# Side-chain swaps in a minibinder against an ECF sigma-70 factor

The target was an ECF-subfamily RNA polymerase sigma-70 factor from Chitinophagaceae, possibly a single domain of it: MSPFLSYNDQELLAQMTQNNHKAFEELWNRYWELAFNVAYKRLKDEDQCQDLVQDLFIDLWDRRAKLFIDNFPAYLNSAIRYKVYKVLSRKNTDAPYYEAFDELVATAMGADNAVVEKELQDLATAWLNTLPAKRKEIFLLYFRENLSTKEIADRLNISQKTVQNQIGTSSKELRKKLLTAISIMPGI

The starting binder had 68 residues: MEEILENLSSEELVEIIKIVKDFGEGDPKIFKSYIVVVLKAVIRRDDGDDNDELFEELIKYFFFYYFK

Here is the predicted structure of the unmutated complex.
Amino acid sequence: MSPFLSYNDQELLAQMTQNNHKAFEELWNRYWELAFNVAYKRLKDEDQCQDLVQDLFIDLWDRRAKLFIDNFPAYLNSAIRYKVYKVLSRKNTDAPYYEAFDELVATAMGADNAVVEKELQDLATAWLNTLPAKRKEIFLLYFRENLSTKEIADRLNISQKTVQNQIGTSSKELRKKLLTAISIMPGI
Amino acid sequence: MEEILENLSSEELVEIIKIVKDFGEGDPKIFKSYIVVVLKAVIRRDDGDDNDELFEELIKYFFFYYFK
Repeated sequence: MSPFLSYNDQELLAQMTQNNHKAFEELWNRYWELAFNVAYKRLKDEDQCQDLVQDLFIDLWDRRAKLFIDNFPAYLNSAIRYKVYKVLSRKNTDAPYYEAFDELVATAMGADNAVVEKELQDLATAWLNTLPAKRKEIFLLYFRENLSTKEIADRLNISQKTVQNQIGTSSKELRKKLLTAISIMPGI
Repeated sequence: MEEILENLSSEELVEIIKIVKDFGEGDPKIFKSYIVVVLKAVIRRDDGDDNDELFEELIKYFFFYYFK
């Protein structure tokens, strides 16, 4: 009987990060069939699906110290779908392209990325609050509400060129702020 | 690690975002984490060159998911 049967997924992941093989085995026991069924729906080959699921869990173990996983079933579903996609795409896939996807998934689930997310959100919030009311309104209509520059111009009764210039200026300001913050962030 | 993403063209990064969006369905928390990784890579590799459209698209995703 596993001592981890009563642990939720986050508790198991924390133990796995501490190199606890038994916590890793419990995650396998809970979720290997879910991953297998997702792969089998597309591949219809038991041996290939078994290999992909094993590879997924080996990757999980190997990267355990760098992964931050908030929702394990969702992570698993995304990871297995990616592996199936690689198989089905045959050989028409550039190695840097699929390595980039692997790097993206690994980085996004890492603890360092959670820090980056919070710091960028905090900085963007602070920057928004420094803008004059009209510039902030145009920025949010365009970037958050996804209105076109023509729609914004019509709504605010100003020229489309004025809207475009304001968006361009604000976009450049934000990019510079984000670059500065990223350049001085510790770690990574 | 992040060097691979920084070396991709803007067109390749757009393709990566589309794949990530399709795979991140059902959990916006995962997709927004991917957006931050790609945004960081785009900001670090380019000092304001011809990828303004990609930067704007990433900012639209960023504000949609983090400021709603």

The site was mostly helical. Binder helices 1 and 2 lay near target Y97, A100 and F101, helix 3 crossed L104, A108 and I182, and helix 4 met E117, F143 and R175. All structures and binding changes here were computed, and none was confirmed by measurement.

Each design was compared with the parent, the best sequence up to that point. Swapped residues belong to the binder, and their contact partners to the target.

## Design 1: K40Y + D47S + Y66I

K40 touched I182 and I188, D47 had no steady partner, and Y66 hydrogen-bonded to E117 and Q121. These swaps decreased predicted affinity. Y40 added V116 and S47 remained free, but I66 only rested against Q121. Isoleucine has no hydroxyl to offer E117, which may have contributed.

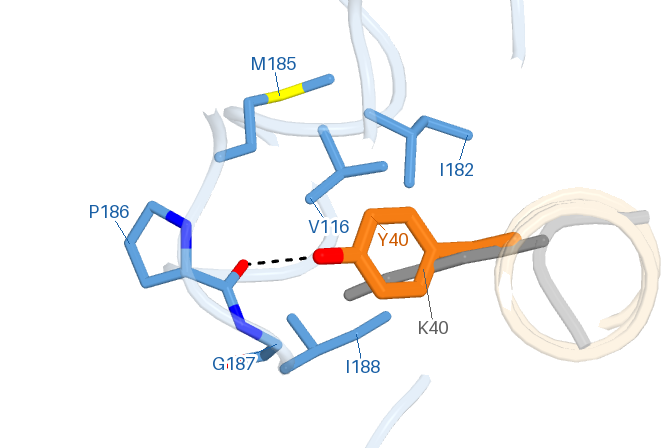
K40Y near V116, I182 and I188, with the old side chain gray, the new one orange and target residues blue. Only one of the repeated predictions is pictured each time, with dashes for its possible hydrogen bonds; the text counts only contacts that most of the models share.

## Design 2: S33N + F55W + F63L

S33 hydrogen-bonded to N113 and E117, F55 touched R175 and L178, and F63 sat among L128, F139, R144 and L174. This variant was predicted to be a far worse binder than the parent. N33 lost the hydrogen bonds, W55 traded L178 for L179, and L63 reached only F139 and F143. Leucine probably underfilled that largely hydrophobic pocket, though any of the swaps could have hurt.

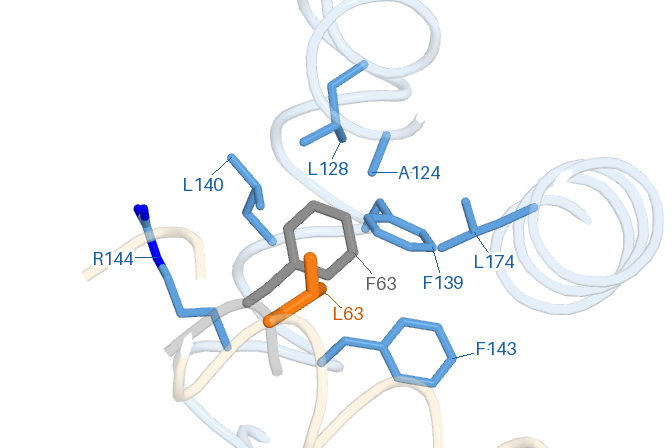
F63L among target L128, F139, F143 and L174.

## Design 3: F23Y + Y34I + F62M

F23 touched R81, Y82 and Y85, Y34 covered L104, V105 and A108, and F62 met L120. Compared with the parent, this design showed a predicted loss of affinity. Y23 moved toward A74, Y75, S78 and F101, I34 gave up V105, and M62 merely grazed A124. Disturbing several aromatic contacts together may have been costly.

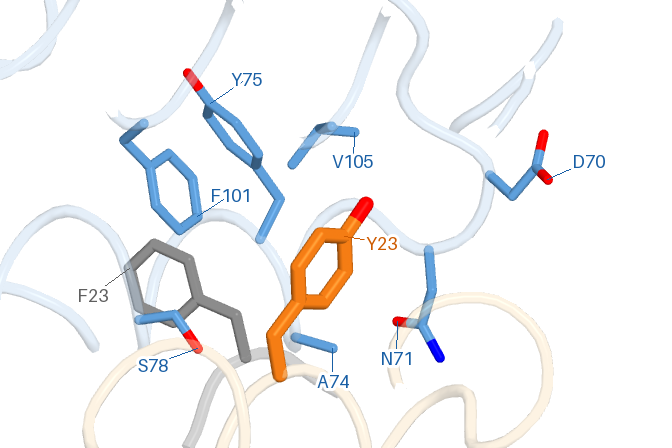
F23Y near target A74, Y75, S78 and F101, with the old binder overlaid on the new pose.

## Design 4: Y34M + D47E + I59L

Y34 lay on the L104 patch, D47 was unengaged, and I59 touched F143 and L174. The prediction flagged this combination as probably tighter than the parent. M34 reached F101 while keeping L104 and A108, E47 brushed R175, and L59 retained its partners. Flexible methionine may have suited the hydrophobic patch, although its effect was not isolated. This design became the parent.

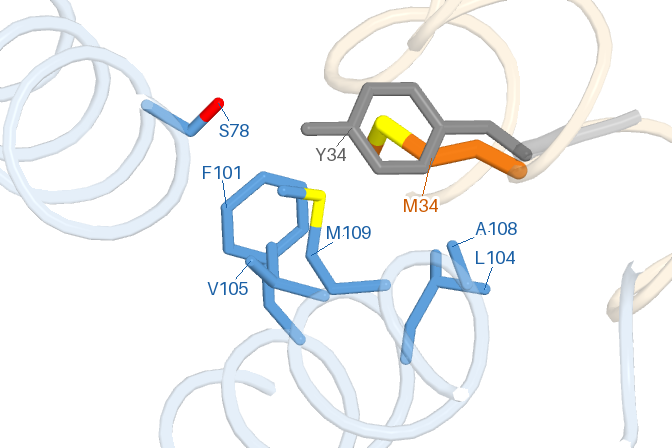
Y34M beside target F101, L104 and A108.

## Design 5: I4F + V36K + Y66H

I4 touched A100, V36 touched E117, and Y66 bonded to E117 and Q121. The set was computed to be affinity-reducing. F4 and K36 both broadened their contacts, and H66 bonded to Q121 but no longer to E117. That bond had also vanished with I66, suggesting that tyrosine's reach mattered.

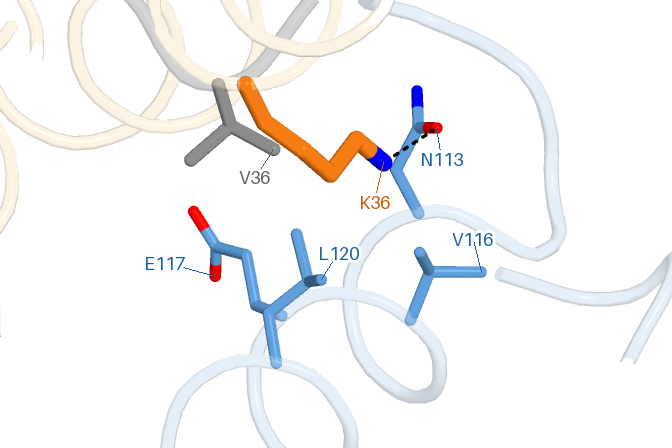
V36K near target N113, V116, E117 and L120.

## Design 6: D22F + M34F + K40F

D22 touched Y85, M34 spanned F101, L104 and A108, and K40 met I182. The thing to know is that these swaps weakened the modelled interaction. F22 found R42 and L88, and F40 added V116, L120 and M185, but F34 kept only L104. A rigid ring may have fitted that patch less well than methionine.

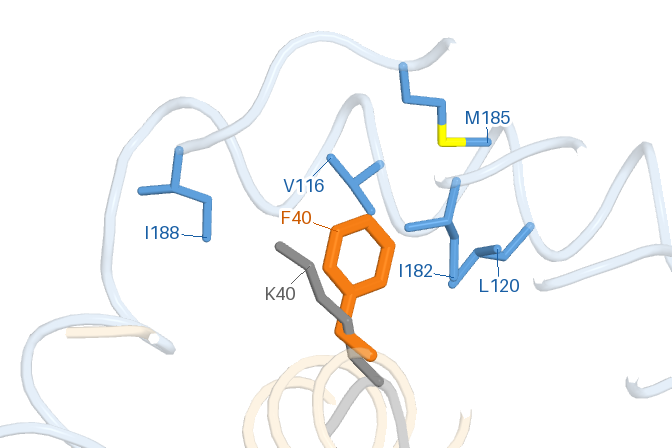
K40F among target V116, L120, I182 and M185.

## Design 7: M34W + V37A + F64Q

M34 and V37 shared L104 and A108, with V37 also touching T107, while F64 skimmed F143 and R144. These changes sharply decreased predicted affinity. W34 made broad contacts, including a bond to the L104 backbone, and Q64 leaned on R144, but A37 scarcely reached L104. Shrinking valine plausibly left a gap that tryptophan could not make up for.

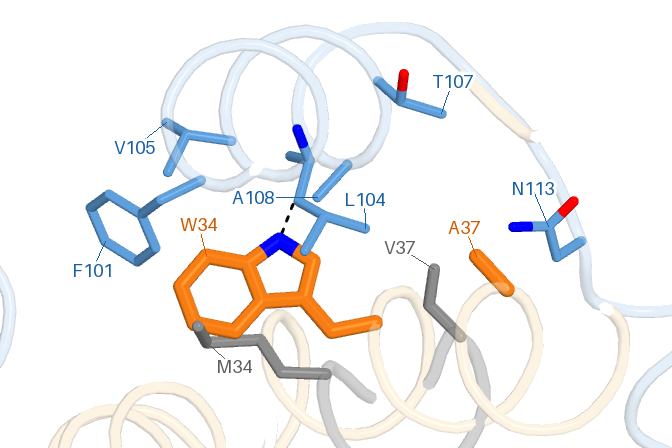
M34W and V37A against target F101, L104, T107 and A108.

## Design 8: V36Y + K40M

V36 rested on E117 and K40 on I182. This variant was expected to bind less well than the parent. Y36 added Q121, and M40 added V116 and L120. Meanwhile, binder F62 lost L120 and binder Y66 lost its packing against E117, so the newcomers may have crowded out useful neighbors.

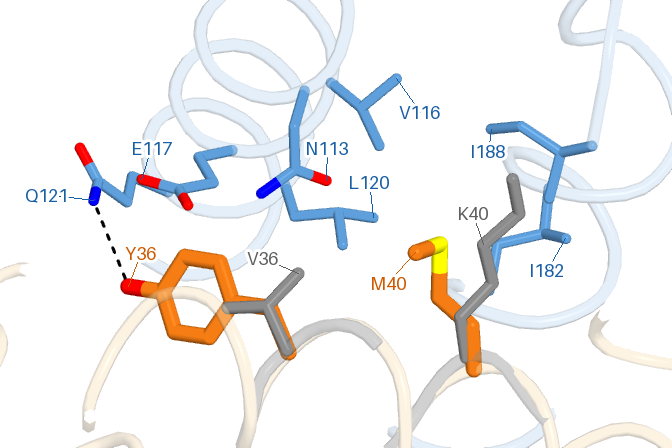
V36Y and K40M near target V116, E117, L120 and I182.

## Design 9: K40T + F55Y

K40 touched I182, and F55 lay against S171, R175 and L178. Relative to the parent, this pair showed a predicted gain in affinity. T40 kept I182, while Y55 hydrogen-bonded to the backbone at S171 and R175. The added hydroxyl offered a likely explanation, though compact threonine may also have helped. Both swaps were carried into the new parent.

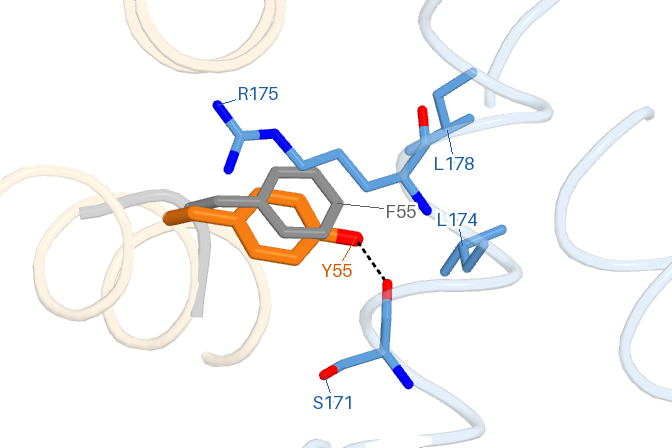
F55Y beside target S171, R175 and L178.

## Design 10: E15K + Y55H

E15 touched Y97, and Y55 held its backbone bonds. This pair was flagged as probably looser than the parent in the model. K15 gained a hydrogen bond to Y97. H55 bonded to R175 but lost S171, and binder V42 and R45 lost their bonds to R175. Histidine was perhaps too short to sustain this network.

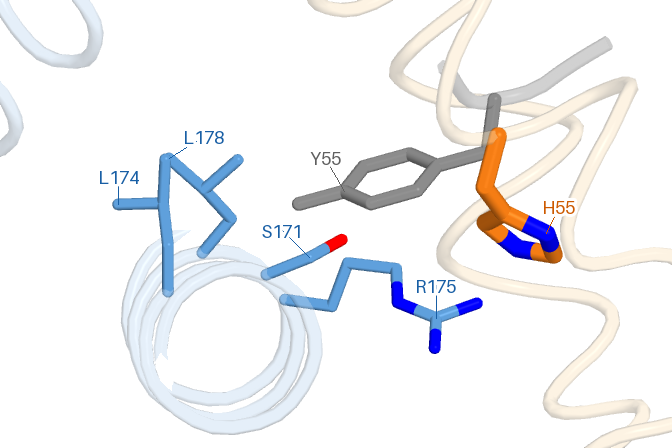
Y55H beside target S171 and R175.

## Design 11: V20A + D22E

V20 touched L104, while D22 formed a salt bridge with R42 and a backbone bond to R81. The predicted effect was roughly affinity-neutral. Both new residues made only faint contacts, so the salt bridge seemed dispensable here. The parent was retained.

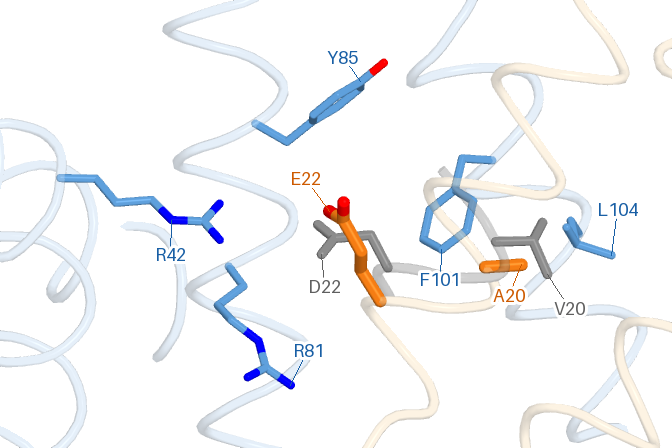
D22E and V20A near target R42, R81, F101 and L104.

## Design 12: V37R + K60F + F67S

V37 sat on the L104 patch, and K60 touched Y142 and F143 and bonded to N146. F67 lay among Q121, A124, T125 and L128. Together, the swaps weakened the predicted interaction. R37 bonded to N113 but left T107 and A108, F60 kept only F143, and S67 just grazed R144. Lost packing at all three positions probably outweighed the new bond.

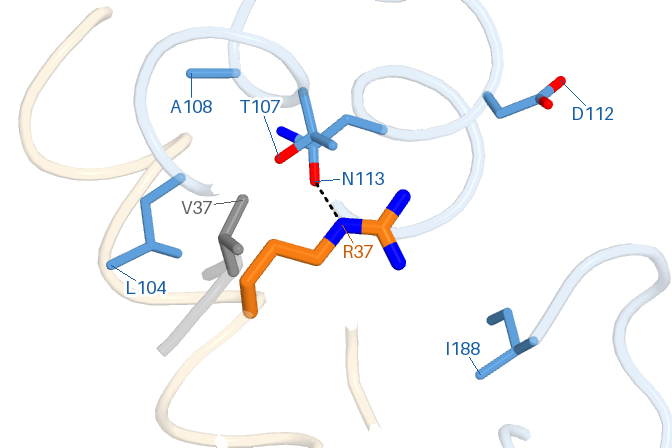
V37R near target L104, T107, A108 and N113.

## Design 13: E2I + I4A

The E2 backbone bonded to E103, and I4 touched E99, A100 and E103. These swaps did not appreciably alter predicted affinity. I2 brushed I188 and A4 kept only A100, suggesting that the binder's N-terminus contributed little. Neither swap was kept.

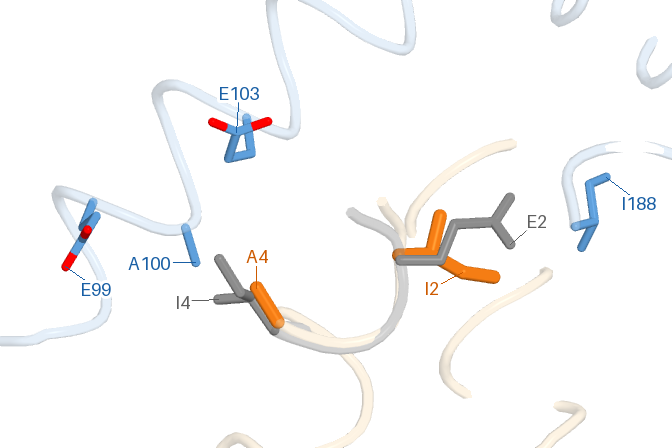
I4A and E2I with target E99, A100, E103 and I188.

## Design 14: L5R + I19M

L5 skimmed A100 and L104, and I19 touched Y85 and F101. This variant was predicted to be about as good a binder as the parent, which stayed in place. R5 made almost no contact, while M19 met Y97, Y98 and F101, perhaps an even trade of aromatic partners.

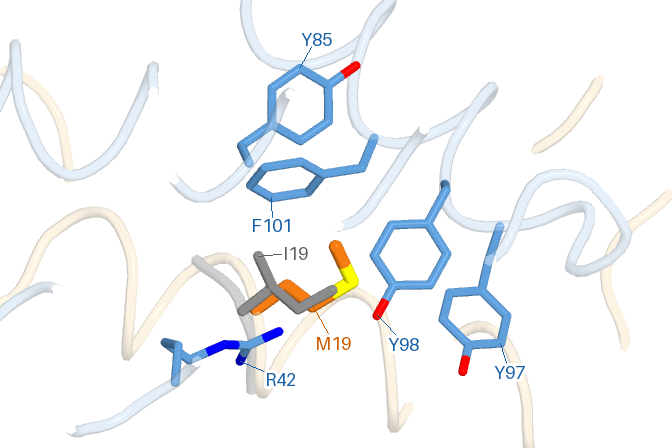
I19M among target Y85, Y97, Y98 and F101.

## Design 15: V20I + V42E

V20 touched L104, and the V42 backbone bonded to R175. Against the parent, this design showed a large predicted loss of affinity. I20 met F101, and E42 touched L179 and formed a salt bridge with R175. However, the binder shifted, losing contacts with R81, M109 and N113. The contacts did not reveal which swap moved it.

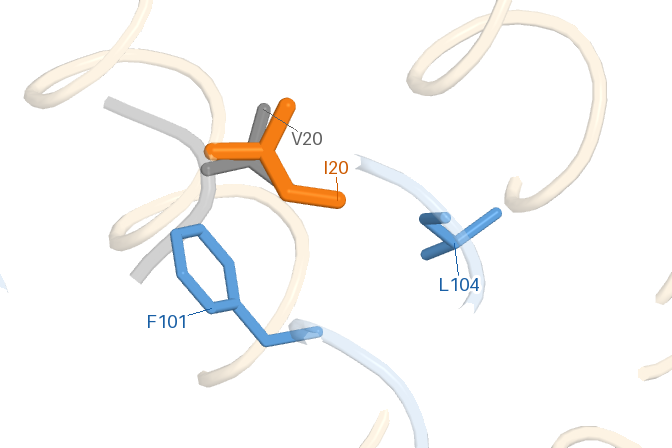
V20I near target F101 and L104, with the old binder overlaid on the new pose.

## Design 16: V37Q + T40W + L59F

V37 touched L104, T107 and A108, T40 met I182, and L59 met F143 and L174. The prediction marked this set as probably looser than the parent. Q37 traded A108 for a bond to N113, while W40 and F59 spread onto more residues. Binder D22, D27 and V42 lost polar links, hinting that the added bulk disturbed the fit.

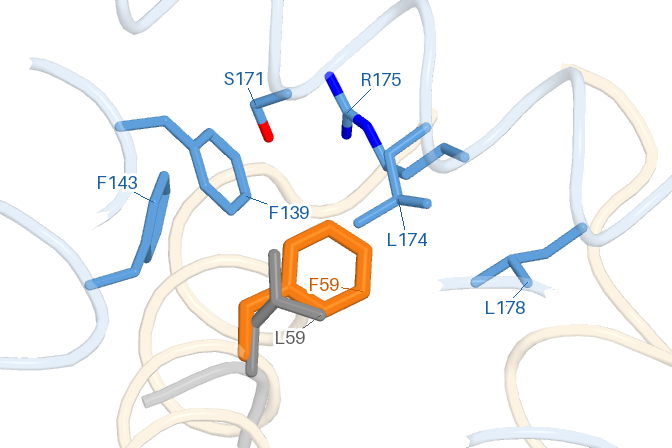
L59F among target F143, L174, R175 and L178.

## The resulting binder

Design 9 was the best overall, carrying Y34M + K40T + D47E + F55Y + I59L. It was predicted to bind far better than the starting binder, with a confidently modelled interface.

Its sequence was: MEEILENLSSEELVEIIKIVKDFGEGDPKIFKSMIVVVLTAVIRRDEGDDNDELYEELLKYFFFYYFK

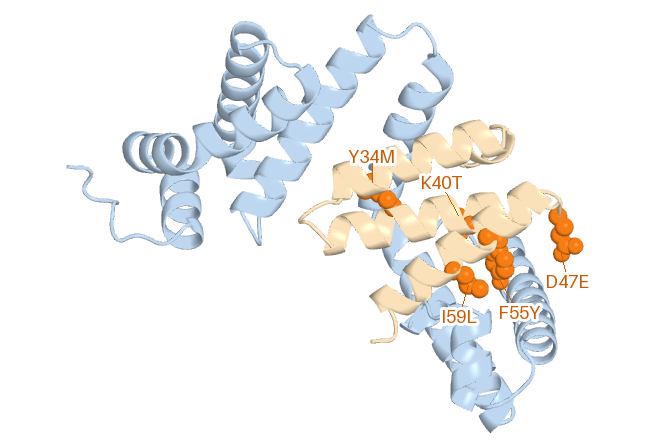
The final complex, with the target pale blue, the binder pale orange and side chains that differ from the start as orange spheres.

## What this target wants

Every design combined swaps, so preferences at single positions remain inferences. The predictions favored hydrophobic side chains of moderate size on the target's L104 and A108 patch, namely methionine at binder position 34 and valine at 37. On helix 4, they favored Y55 bonding to the target backbone near R175, leucine at 59, and Y66 reaching target E117. They also favored keeping binder F63 and F67 against the hydrophobic surface around target L128, along with binder F23 and F62.

Binder positions 2, 4, 5 and 19 appeared tolerant. The predictions argued against larger residues at 36, bulky ones at 40, where threonine sufficed, and the V20I + V42E pair. Extra contacts often came with weaker predicted binding when established ones were lost elsewhere.